# A nanobody on the hydrophobic face of a rose leucine-rich repeat protein

## The starting design and how it sits

The target is a putative leucine-rich repeat protein from rose, and the sequence shown may be one domain of it. The binder is a nanobody, a single antibody domain that reads its target mainly through three loops, CDR1, CDR2 and CDR3. Residues are numbered sequentially along each chain.

Target: MELVTVLNIFTSIDFSCNRFNGSIPEKIGELKSLHALNLSNNALTGVVPSSLCNLSQLESLDLSKNKLSGQIPPALTKLTFLAFLNLSYNQLVGRIPSGAQFSTFDAASFKGNKGLWGLH

Starting binder: QVQLVETGGGLVQAGGSLRLSCAASGRFSSLDVMAWFRQAPGTEREFVALIFLNGLALYADSVKGRFVISRDNDKNMAYLQMNSLKSEDTAIYYCGAIDAYVSGSRLSLNNIDYWGQGTQVTVSS

A model of the two together, with the target as the first chain:
Amino acid sequence: MELVTVLNIFTSIDFSCNRFNGSIPEKIGELKSLHALNLSNNALTGVVPSSLCNLSQLESLDLSKNKLSGQIPPALTKLTFLAFLNLSYNQLVGRIPSGAQFSTFDAASFKGNKGLWGLH
Amino acid sequence: QVQLVETGGGLVQAGGSLRLSCAASGRFSSLDVMAWFRQAPGTEREFVALIFLNGLALYADSVKGRFVISRDNDKNMAYLQMNSLKSEDTAIYYCGAIDAYVSGSRLSLNNIDYWGQGTQVTVSS
Repeated sequence: MELVTVLNIFTSIDFSCNRFNGSIPEKIGELKSLHALNLSNNALTGVVPSSLCNLSQLESLDLSKNKLSGQIPPALTKLTFLAFLNLSYNQLVGRIPSGAQFSTFDAASFKGNKGLWGLH
Repeated sequence: QVQLVETGGGLVQAGGSLRLSCAASGRFSSLDVMAWFRQAPGTEREFVALIFLNGLALYADSVKGRFVISRDNDKNMAYLQMNSLKSEDTAIYYCGAIDAYVSGSRLSLNNIDYWGQGTQVTVSS
């Protein structure tokens, strides 16, 4: 068994509503088999890691209701299978990326981030 | 059968440190996640920290900046370094593990496959 194979076994993670703190580690991008990631309703701080773009099979991402800051990484537009996105109720700033799947997400995905602008 | 054995518990004064160890033995395919939980008298068991095979670690808010989880994959060991201990940290500490070949590819904190018997940590004021 190769280490890479073992790291790719999980297809979904739901750690919502658990009072996690600190930043989302860049190592999250090593869980390459993820189709769904839910870290909503915690106390997470720091940025949305650009390494999430490495989760090429990701279909659902929910980071809502945290204390995430900084800009939405434009690299997330590379997630061609992403069908559900929720970044609402954070402290995100800057322009909402406009490419690829991001043009399909409505305002609810970004609500509650006073510093975000772009798209609806 | 998989056994998880915790060591390193004991009595310590507030502000002190302890390091807990969890040794896994027996027949398992992999321990994709190792975790620490704790339970004080009269409370439900609560999550403390977890760590994936790749070293990705997550912590409960209550232990922010004071506890560090680590693991040694070659020895199938997990460790919890507990610093700046407070009386509120007094509890039985349990090691838990998830073998995704047993529990499946959908990960949550409600599907721990194996539990240790626990080790007492007592923080005196």

No structure or outcome here was measured: a structure prediction model supplied the poses, and its confidence in each variant's interface decided how that variant compared.

In the starting pose, the binder covers a greasy patch near the target's N-terminus. Phe10, Phe15 and Phe20 of the target form its spine, with Val6, Leu7 and Ile9 on one side and Pro25, Lys27 and Ile28 on another. CDR2 supplies most of the hydrophobic cover through Leu50, Phe52, Leu53, Leu56 and Leu58, while its Asn54 hydrogen-bonds to target Lys27 and Glu30. In CDR3, Ser105 and Leu107 pair backbone to backbone with the target's stretch from Thr11 to Asp14. Asp32 of CDR1 rests against Phe10, and Asp61 of the framework holds Arg19 and Asn21.

## The rim of CDR2 and the tip of CDR1

Trial 1 was Tyr59Asn, at the end of CDR2. It came out ahead of the starting design in the prediction and became the running best. Tyr59 had only grazed target Arg19, Phe20 and Asn21; Asn59 formed a backbone-to-backbone hydrogen bond with Asn21. Since that bond does not involve the side chain, the contacts leave the gain partly unexplained. A smaller, polar residue may simply suit this rim better than a bulky ring.

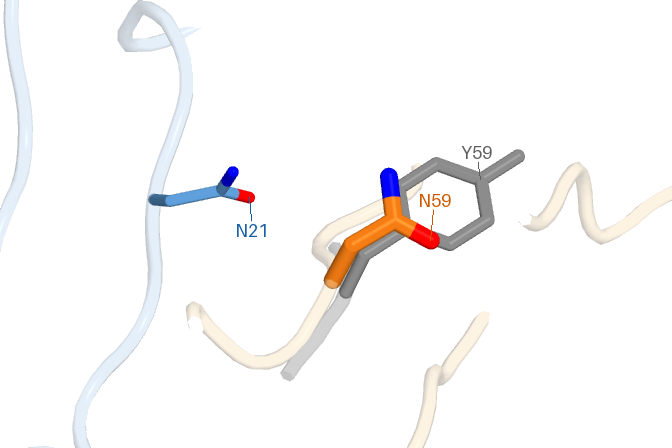
Close-up of Tyr59Asn with target Asn21; the old side chain is gray, the new one orange and the target's residues blue. Dashes in these pictures mark polar contacts in a single prediction; the discussion ignores those that don't recur across predictions.

Trial 2 was Ser30Ala, in CDR1. The prediction put it level with the running best, which stayed as it was. Ser30 had rested against target Val6, and Ala30 made no lasting contact, though binder Leu53 picked up Leu3. The lost contact was probably a minor one.

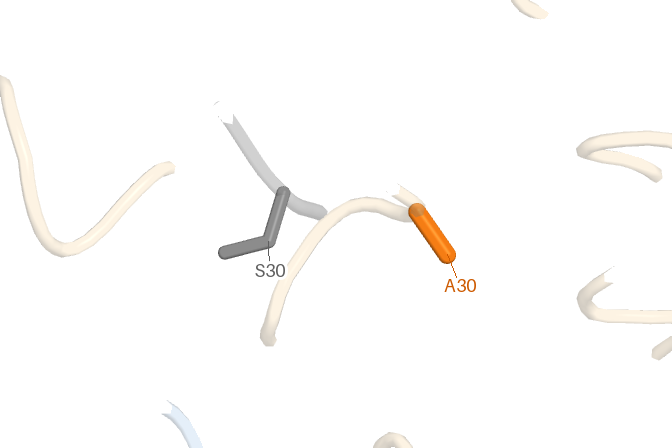
Close-up of Ser30Ala, with the old binder laid onto the new pose; no target residue is close enough to be drawn.

Trial 3 was Phe52Asn, in the middle of CDR2. It came out behind in the prediction, so Phe52 remained. The phenylalanine had covered target Phe10, Ile13, Phe15 and Leu31, whereas Asn52 only brushed Val6. The pose shifted, and a new salt bridge from binder Glu46 to Arg19 did not make up the difference. A short polar side chain is likely a poor replacement for a ring in such greasy surroundings.

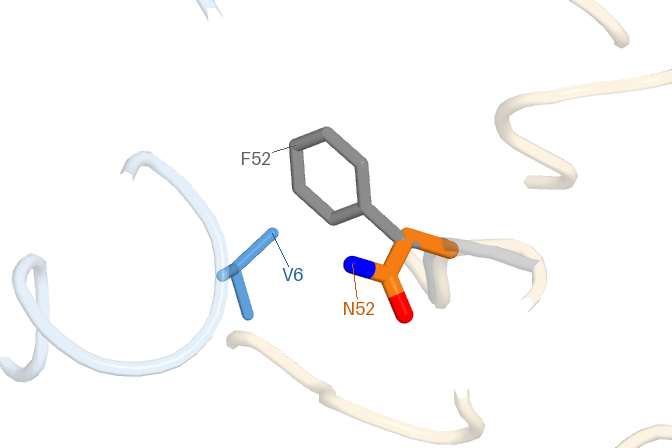
Close-up of Phe52Asn with target Val6, the old binder laid onto the new pose.

## CDR2 and CDR3 around Phe15

Trial 4 combined Leu50Asn in CDR2 with Ser108Pro in CDR3. The pair fell far behind the running best in the prediction. Leu50 had packed against target Phe15 and Phe20, while Ser108 had lightly touched Asp14 and Phe15. With both swaps in place, the model could not settle on a credible pose. Asparagine's polarity probably suits the two rings badly, but the trial cannot divide the blame between the swaps.

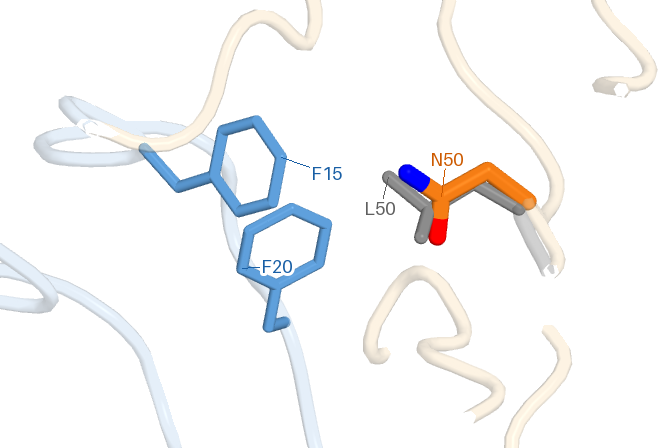
Close-up of Leu50Asn with target Phe15 and Phe20, the variant laid onto the earlier design's pose.

Trial 5 was Leu107Phe, in CDR3. It, too, finished far behind in the prediction. Leu107 had packed on target Phe10, Ile13 and Phe15 while its backbone paired with Ser12 and Asp14. The model gave no trustworthy placement for Phe107. The larger ring may have been too big for the space leucine filled.

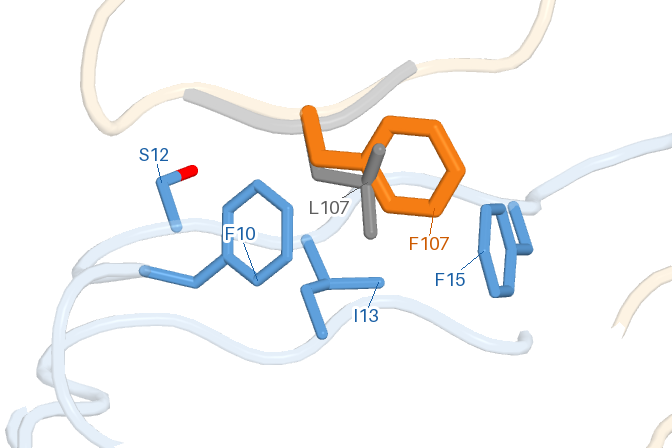
Close-up of Leu107Phe with target Phe10, Ser12, Ile13 and Phe15.

Trial 6 combined Asn59Tyr, which restored the original residue, with Tyr101Arg in CDR3. Together they drew level with the running best in the prediction, and Asn59 and Tyr101 were kept. Tyr59 now made the same backbone bond to target Asn21 that Asn59 had made, so that bond does not distinguish the two residues. Tyr101 had packed on Ile9, while Arg101 only skimmed Val6 and Ile9. The contacts do not show whether one swap offset the other.

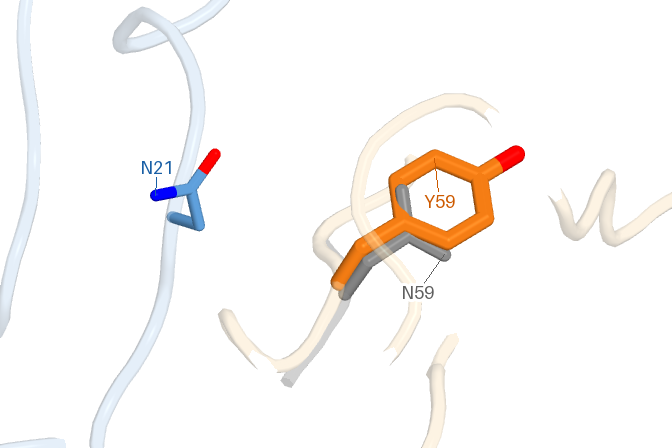
Close-up of Asn59Tyr with target Asn21.

## CDR1 beside Phe10

Trial 7 was Asp32Asn, in CDR1. It came out ahead in the prediction and became the running best. Asp32 had packed on target Val6 and Phe10. Asn32 stayed on Phe10, and its side chain gained a hydrogen bond to the backbone of Val6. Beside hydrophobic neighbours, a neutral amide is probably easier to accommodate than a negative charge.

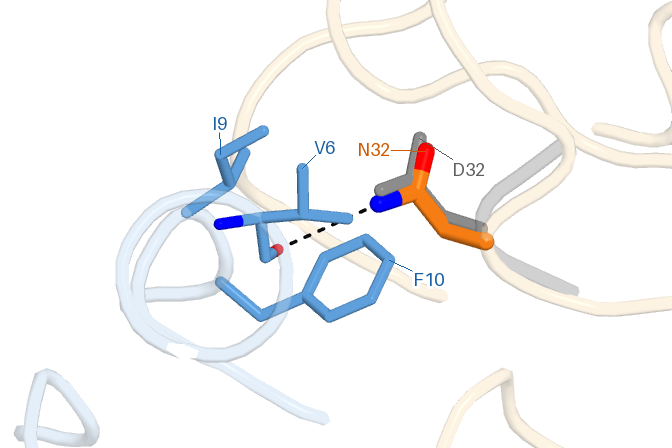
Close-up of Asp32Asn with target Val6, Ile9 and Phe10.

Trial 8 combined Asn32Lys with Phe52Met, one swap in CDR1 and one in CDR2. The pair came out ahead in the prediction, and both were carried forward. Asn32 gave up its hydrogen bond to Val6, but Lys32 spread over target Leu7, Ile9 and Phe10. Met52 kept Phe10 and Leu31 while losing the Ile13 and Phe15 contacts of Phe52. Lysine's long, largely hydrocarbon chain may explain its wider cover, although the gain belongs to the pair and not to either swap alone.

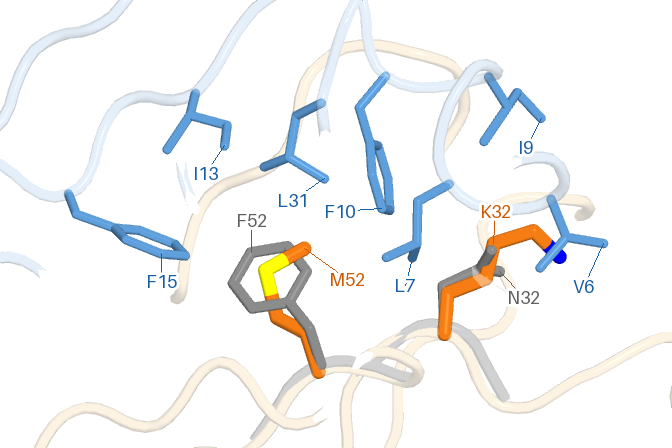
Close-up of Phe52Met and Asn32Lys with target Val6, Leu7, Ile9, Phe10, Ile13, Phe15 and Leu31.

## The CDR3 loop and the middle of CDR2

Trial 9 was Val102Leu, in CDR3. It dropped far behind the running best in the prediction. Neither residue made a lasting contact with the target, so any effect had to be indirect. Binder Lys32 lost Leu7, and binder Ala100 lost Ile9 and Phe10. Leucine's extra bulk may have disturbed the loop, but the contacts do not establish this.

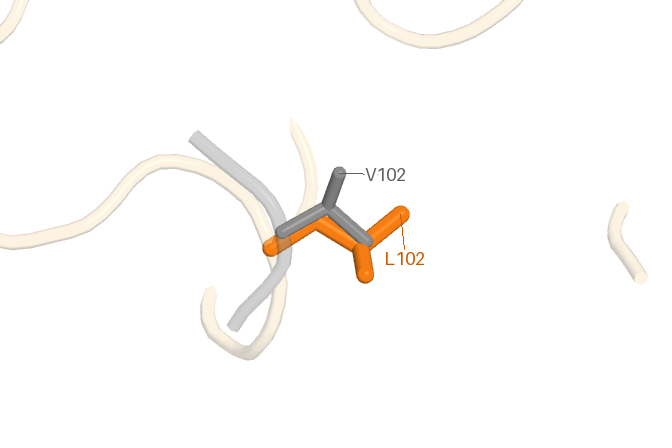
Close-up of Val102Leu; no target residue is close enough to be drawn.

Trial 10 was Met52Leu, in CDR2. The prediction placed it far behind, and Met52 stayed. Met52 had packed on target Phe10 and Leu31; Leu52 only grazed Phe15 and Leu31. Lys32 also lost Leu7 and Ile9. Both side chains are hydrophobic, so the likelier difference is methionine's greater length and flexibility.

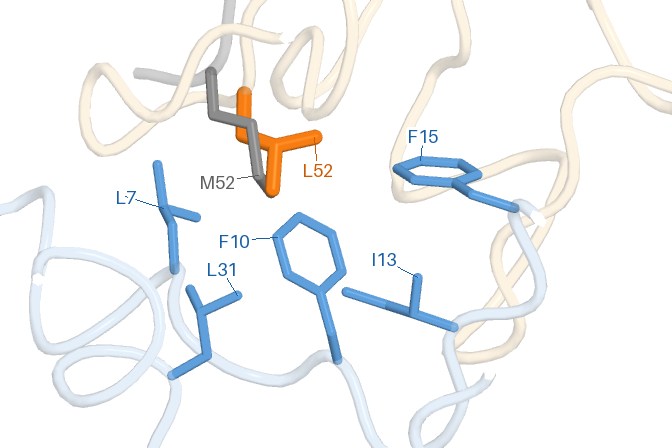
Close-up of Met52Leu with target Leu7, Phe10, Ile13, Phe15 and Leu31.

Trial 11 was Leu53Phe, the next position along CDR2. This swap also came out far behind in the prediction. Leu53 had nestled against target Leu3, Val6 and Leu7, and Phe53 held none of them. Lys32 and Met52 lost contacts as well. The aromatic ring is probably too large for a place that leucine fits.

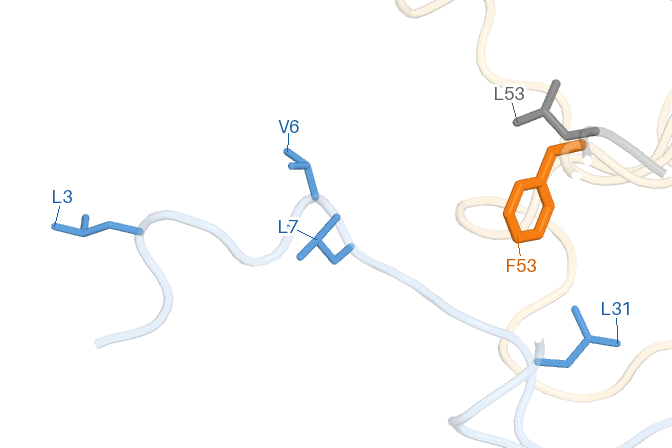
Close-up of Leu53Phe with target Leu3, Val6, Leu7 and Leu31.

Trial 12 combined Leu58Asp in CDR2 with Gly104Glu in CDR3. The double swap was far behind in the prediction. Leu58 had covered target Phe15, Phe20 and Pro25, and Gly104 had just touched Phe10. No reliable pose emerged for the variant. A negative charge set among those hydrophobic residues is a likely problem, though Gly104Glu was never tested apart from it.

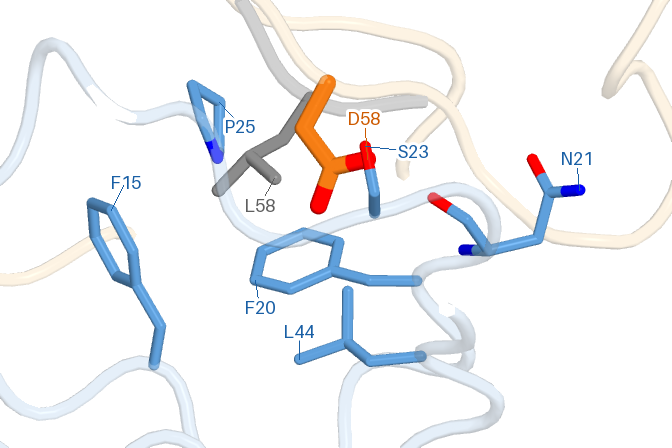
Close-up of Leu58Asp with target Phe15, Phe20, Asn21, Ser23, Pro25 and Leu44, the variant laid onto the earlier design's pose.

## From Thr11 to Phe20

Trial 13 was Ser105Val, in CDR3. It came out far behind the running best in the prediction. Ser105 had paired through its backbone with target Thr11 and Ser12, and its side chain had hydrogen-bonded to Thr11. Val105 packed on Ile9 and Thr11 but kept only the Thr11 backbone bond, and Lys32 lost Leu7 and Ile9. Valine cannot replace serine's side-chain hydrogen bond, which may be part of the cost alongside the disturbed neighbours.

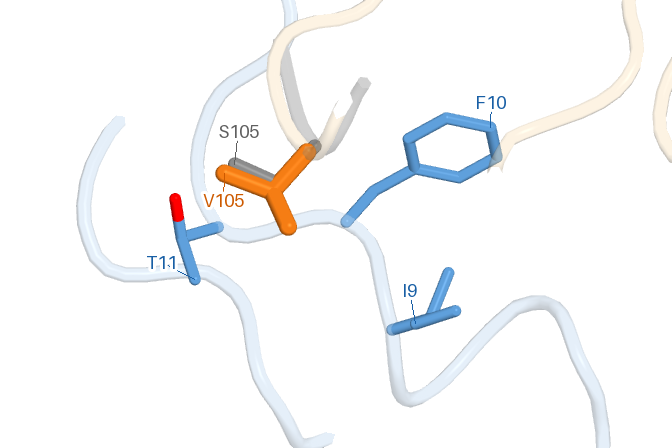
Close-up of Ser105Val with target Ile9, Phe10 and Thr11.

Trial 14 combined Leu56Phe with Asn59Tyr, both in CDR2. The outcome was far behind in the prediction. Phe56 kept all of Leu56's partners on the target, Pro25, Lys27 and Ile28, and Tyr59 kept the backbone bond to Asn21. The recorded losses lay nearby: binder Leu58 left Pro25, and binder Asp61 left Ala43. Added aromatic bulk may have crowded this edge, but neither swap can be singled out.

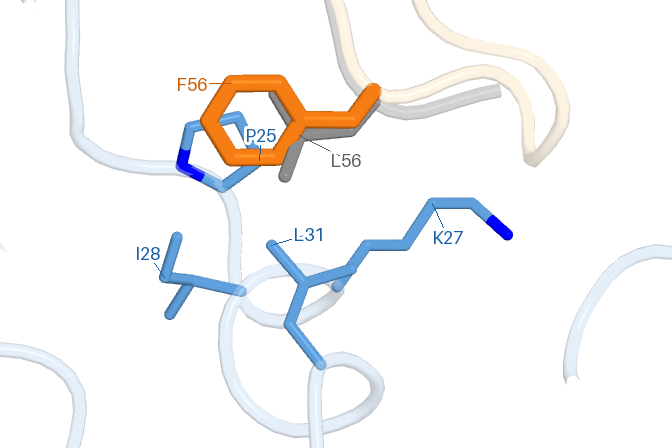
Close-up of Leu56Phe with target Pro25, Lys27, Ile28 and Leu31.

Trial 15 was Tyr101Arg, this time alone. It landed far behind in the prediction. Neither Tyr101 nor Arg101 made a lasting contact in this pose, but Ala100 next door lost target Ile9 and Phe10. The same swap had been part of a level result in trial 6, before Lys32 and Met52 were present. Its effect therefore seems to depend on its surroundings, and the contacts do not say why.

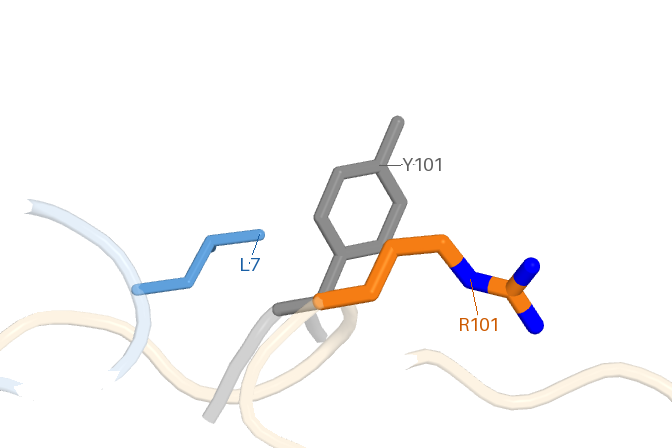
Close-up of Tyr101Arg with target Leu7.

Trial 16 was Leu50Val, in CDR2. Although a mild swap on paper, it was far behind in the prediction. Leu50 had packed on both Phe15 and Phe20 of the target, and Val50 kept only Phe20. Valine's shorter side chain probably leaves Phe15 poorly covered.

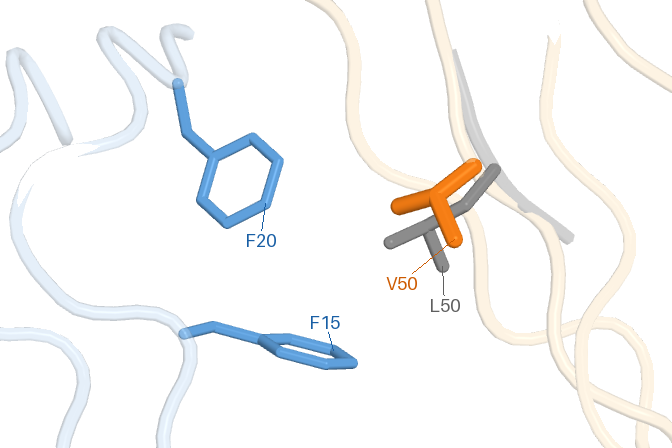
Close-up of Leu50Val with target Phe15 and Phe20.

Trial 17 combined Leu56Phe with Leu107Val, in CDR2 and CDR3. It ended far behind in the prediction. Phe56 again held Pro25, Lys27 and Ile28. Val107 kept its backbone bonds to target Ser12 and Asp14 and its packing on Phe10 and Phe15, but lost Ile13. Valine's smaller size could account for that gap, though the overall loss cannot be assigned to one swap.

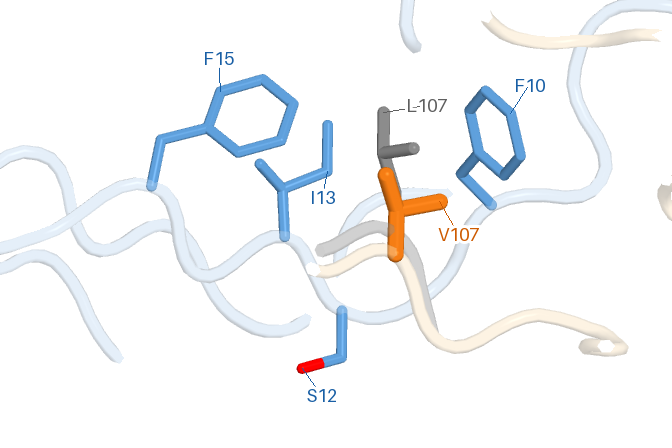
Close-up of Leu107Val with target Phe10, Ser12, Ile13 and Phe15.

Trial 18 combined Lys32Ile in CDR1 with Ser105Val in CDR3. The pair came out level with the running best in the prediction, which was left unchanged. Ile32 held target Leu7 and Phe10 but not Ile9. Val105 kept both backbone bonds, to Thr11 and Ser12, unlike in trial 13. Valine may be easier to accommodate beside a hydrophobic residue than beside lysine, so its cost seems to depend on position 32.

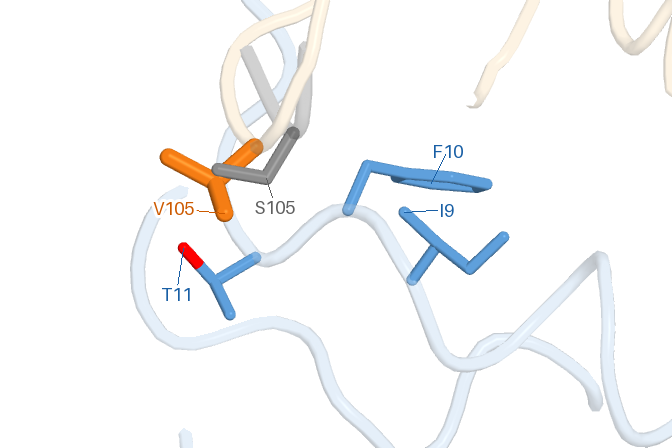
Close-up of Ser105Val with target Ile9, Phe10 and Thr11.

## The finished design

The overall best was the variant from trial 8, which differs from the starting design by Asp32Lys, Phe52Met and Tyr59Asn. It came out far ahead of the start in the prediction, with a confidently modelled interface.

Final binder: QVQLVETGGGLVQAGGSLRLSCAASGRFSSLKVMAWFRQAPGTEREFVALIMLNGLALNADSVKGRFVISRDNDKNMAYLQMNSLKSEDTAIYYCGAIDAYVSGSRLSLNNIDYWGQGTQVTVSS

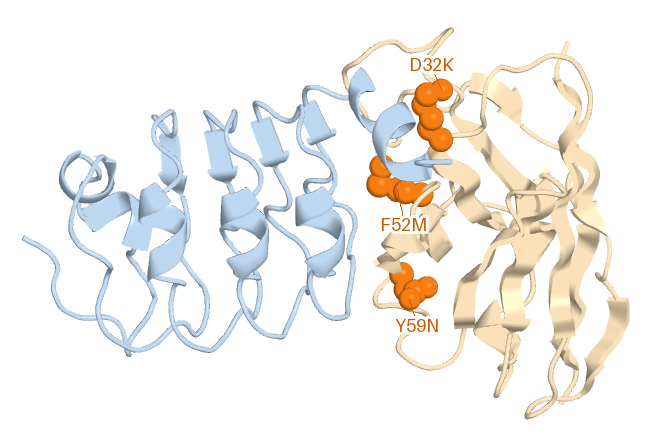
The whole final complex, with the target pale blue, the binder pale orange and the side chains that differ from the start shown as orange spheres.

## What this target wants from a binder

The predictions favor a close hydrophobic cover over target Phe10, Phe15 and Phe20, framed by backbone pairing and a few polar contacts. Leu50 is best left as leucine: valine alone was far behind, and asparagine failed in a pair. Leu53 and Leu107 also favor leucine over phenylalanine. Leu58 should probably stay hydrophobic, and Leu56 is safest unchanged, although their alternatives were tested only in pairs.

Position 52 calls for a side chain with hydrophobic reach. Methionine clearly outdid leucine there, and asparagine fell behind phenylalanine, but methionine was never compared with phenylalanine on its own. At position 32, the predictions favor neutral asparagine over aspartate. Lysine did well alongside Met52, and isoleucine held level alongside Val105, so the lysine's charge is not clearly essential.

Ser105 suits the pairing with Thr11 and Ser12 while Lys32 is present, and should be changed only with position 32 in mind. Asn59 was favored over tyrosine at the outset, but later pairings leave the size of that preference open. Asn54, bonded to Lys27 and Glu30, and Asp61, bonded to Arg19, appear to anchor the polar rim, though neither was tested.

What to avoid is polar or charged groups facing the phenylalanines, oversized rings where leucine already fits, and the assumption that residues without target contacts are free to change. Val102 and Tyr101 touched little or nothing in the later poses, yet swapping either one alone was predicted to be costly.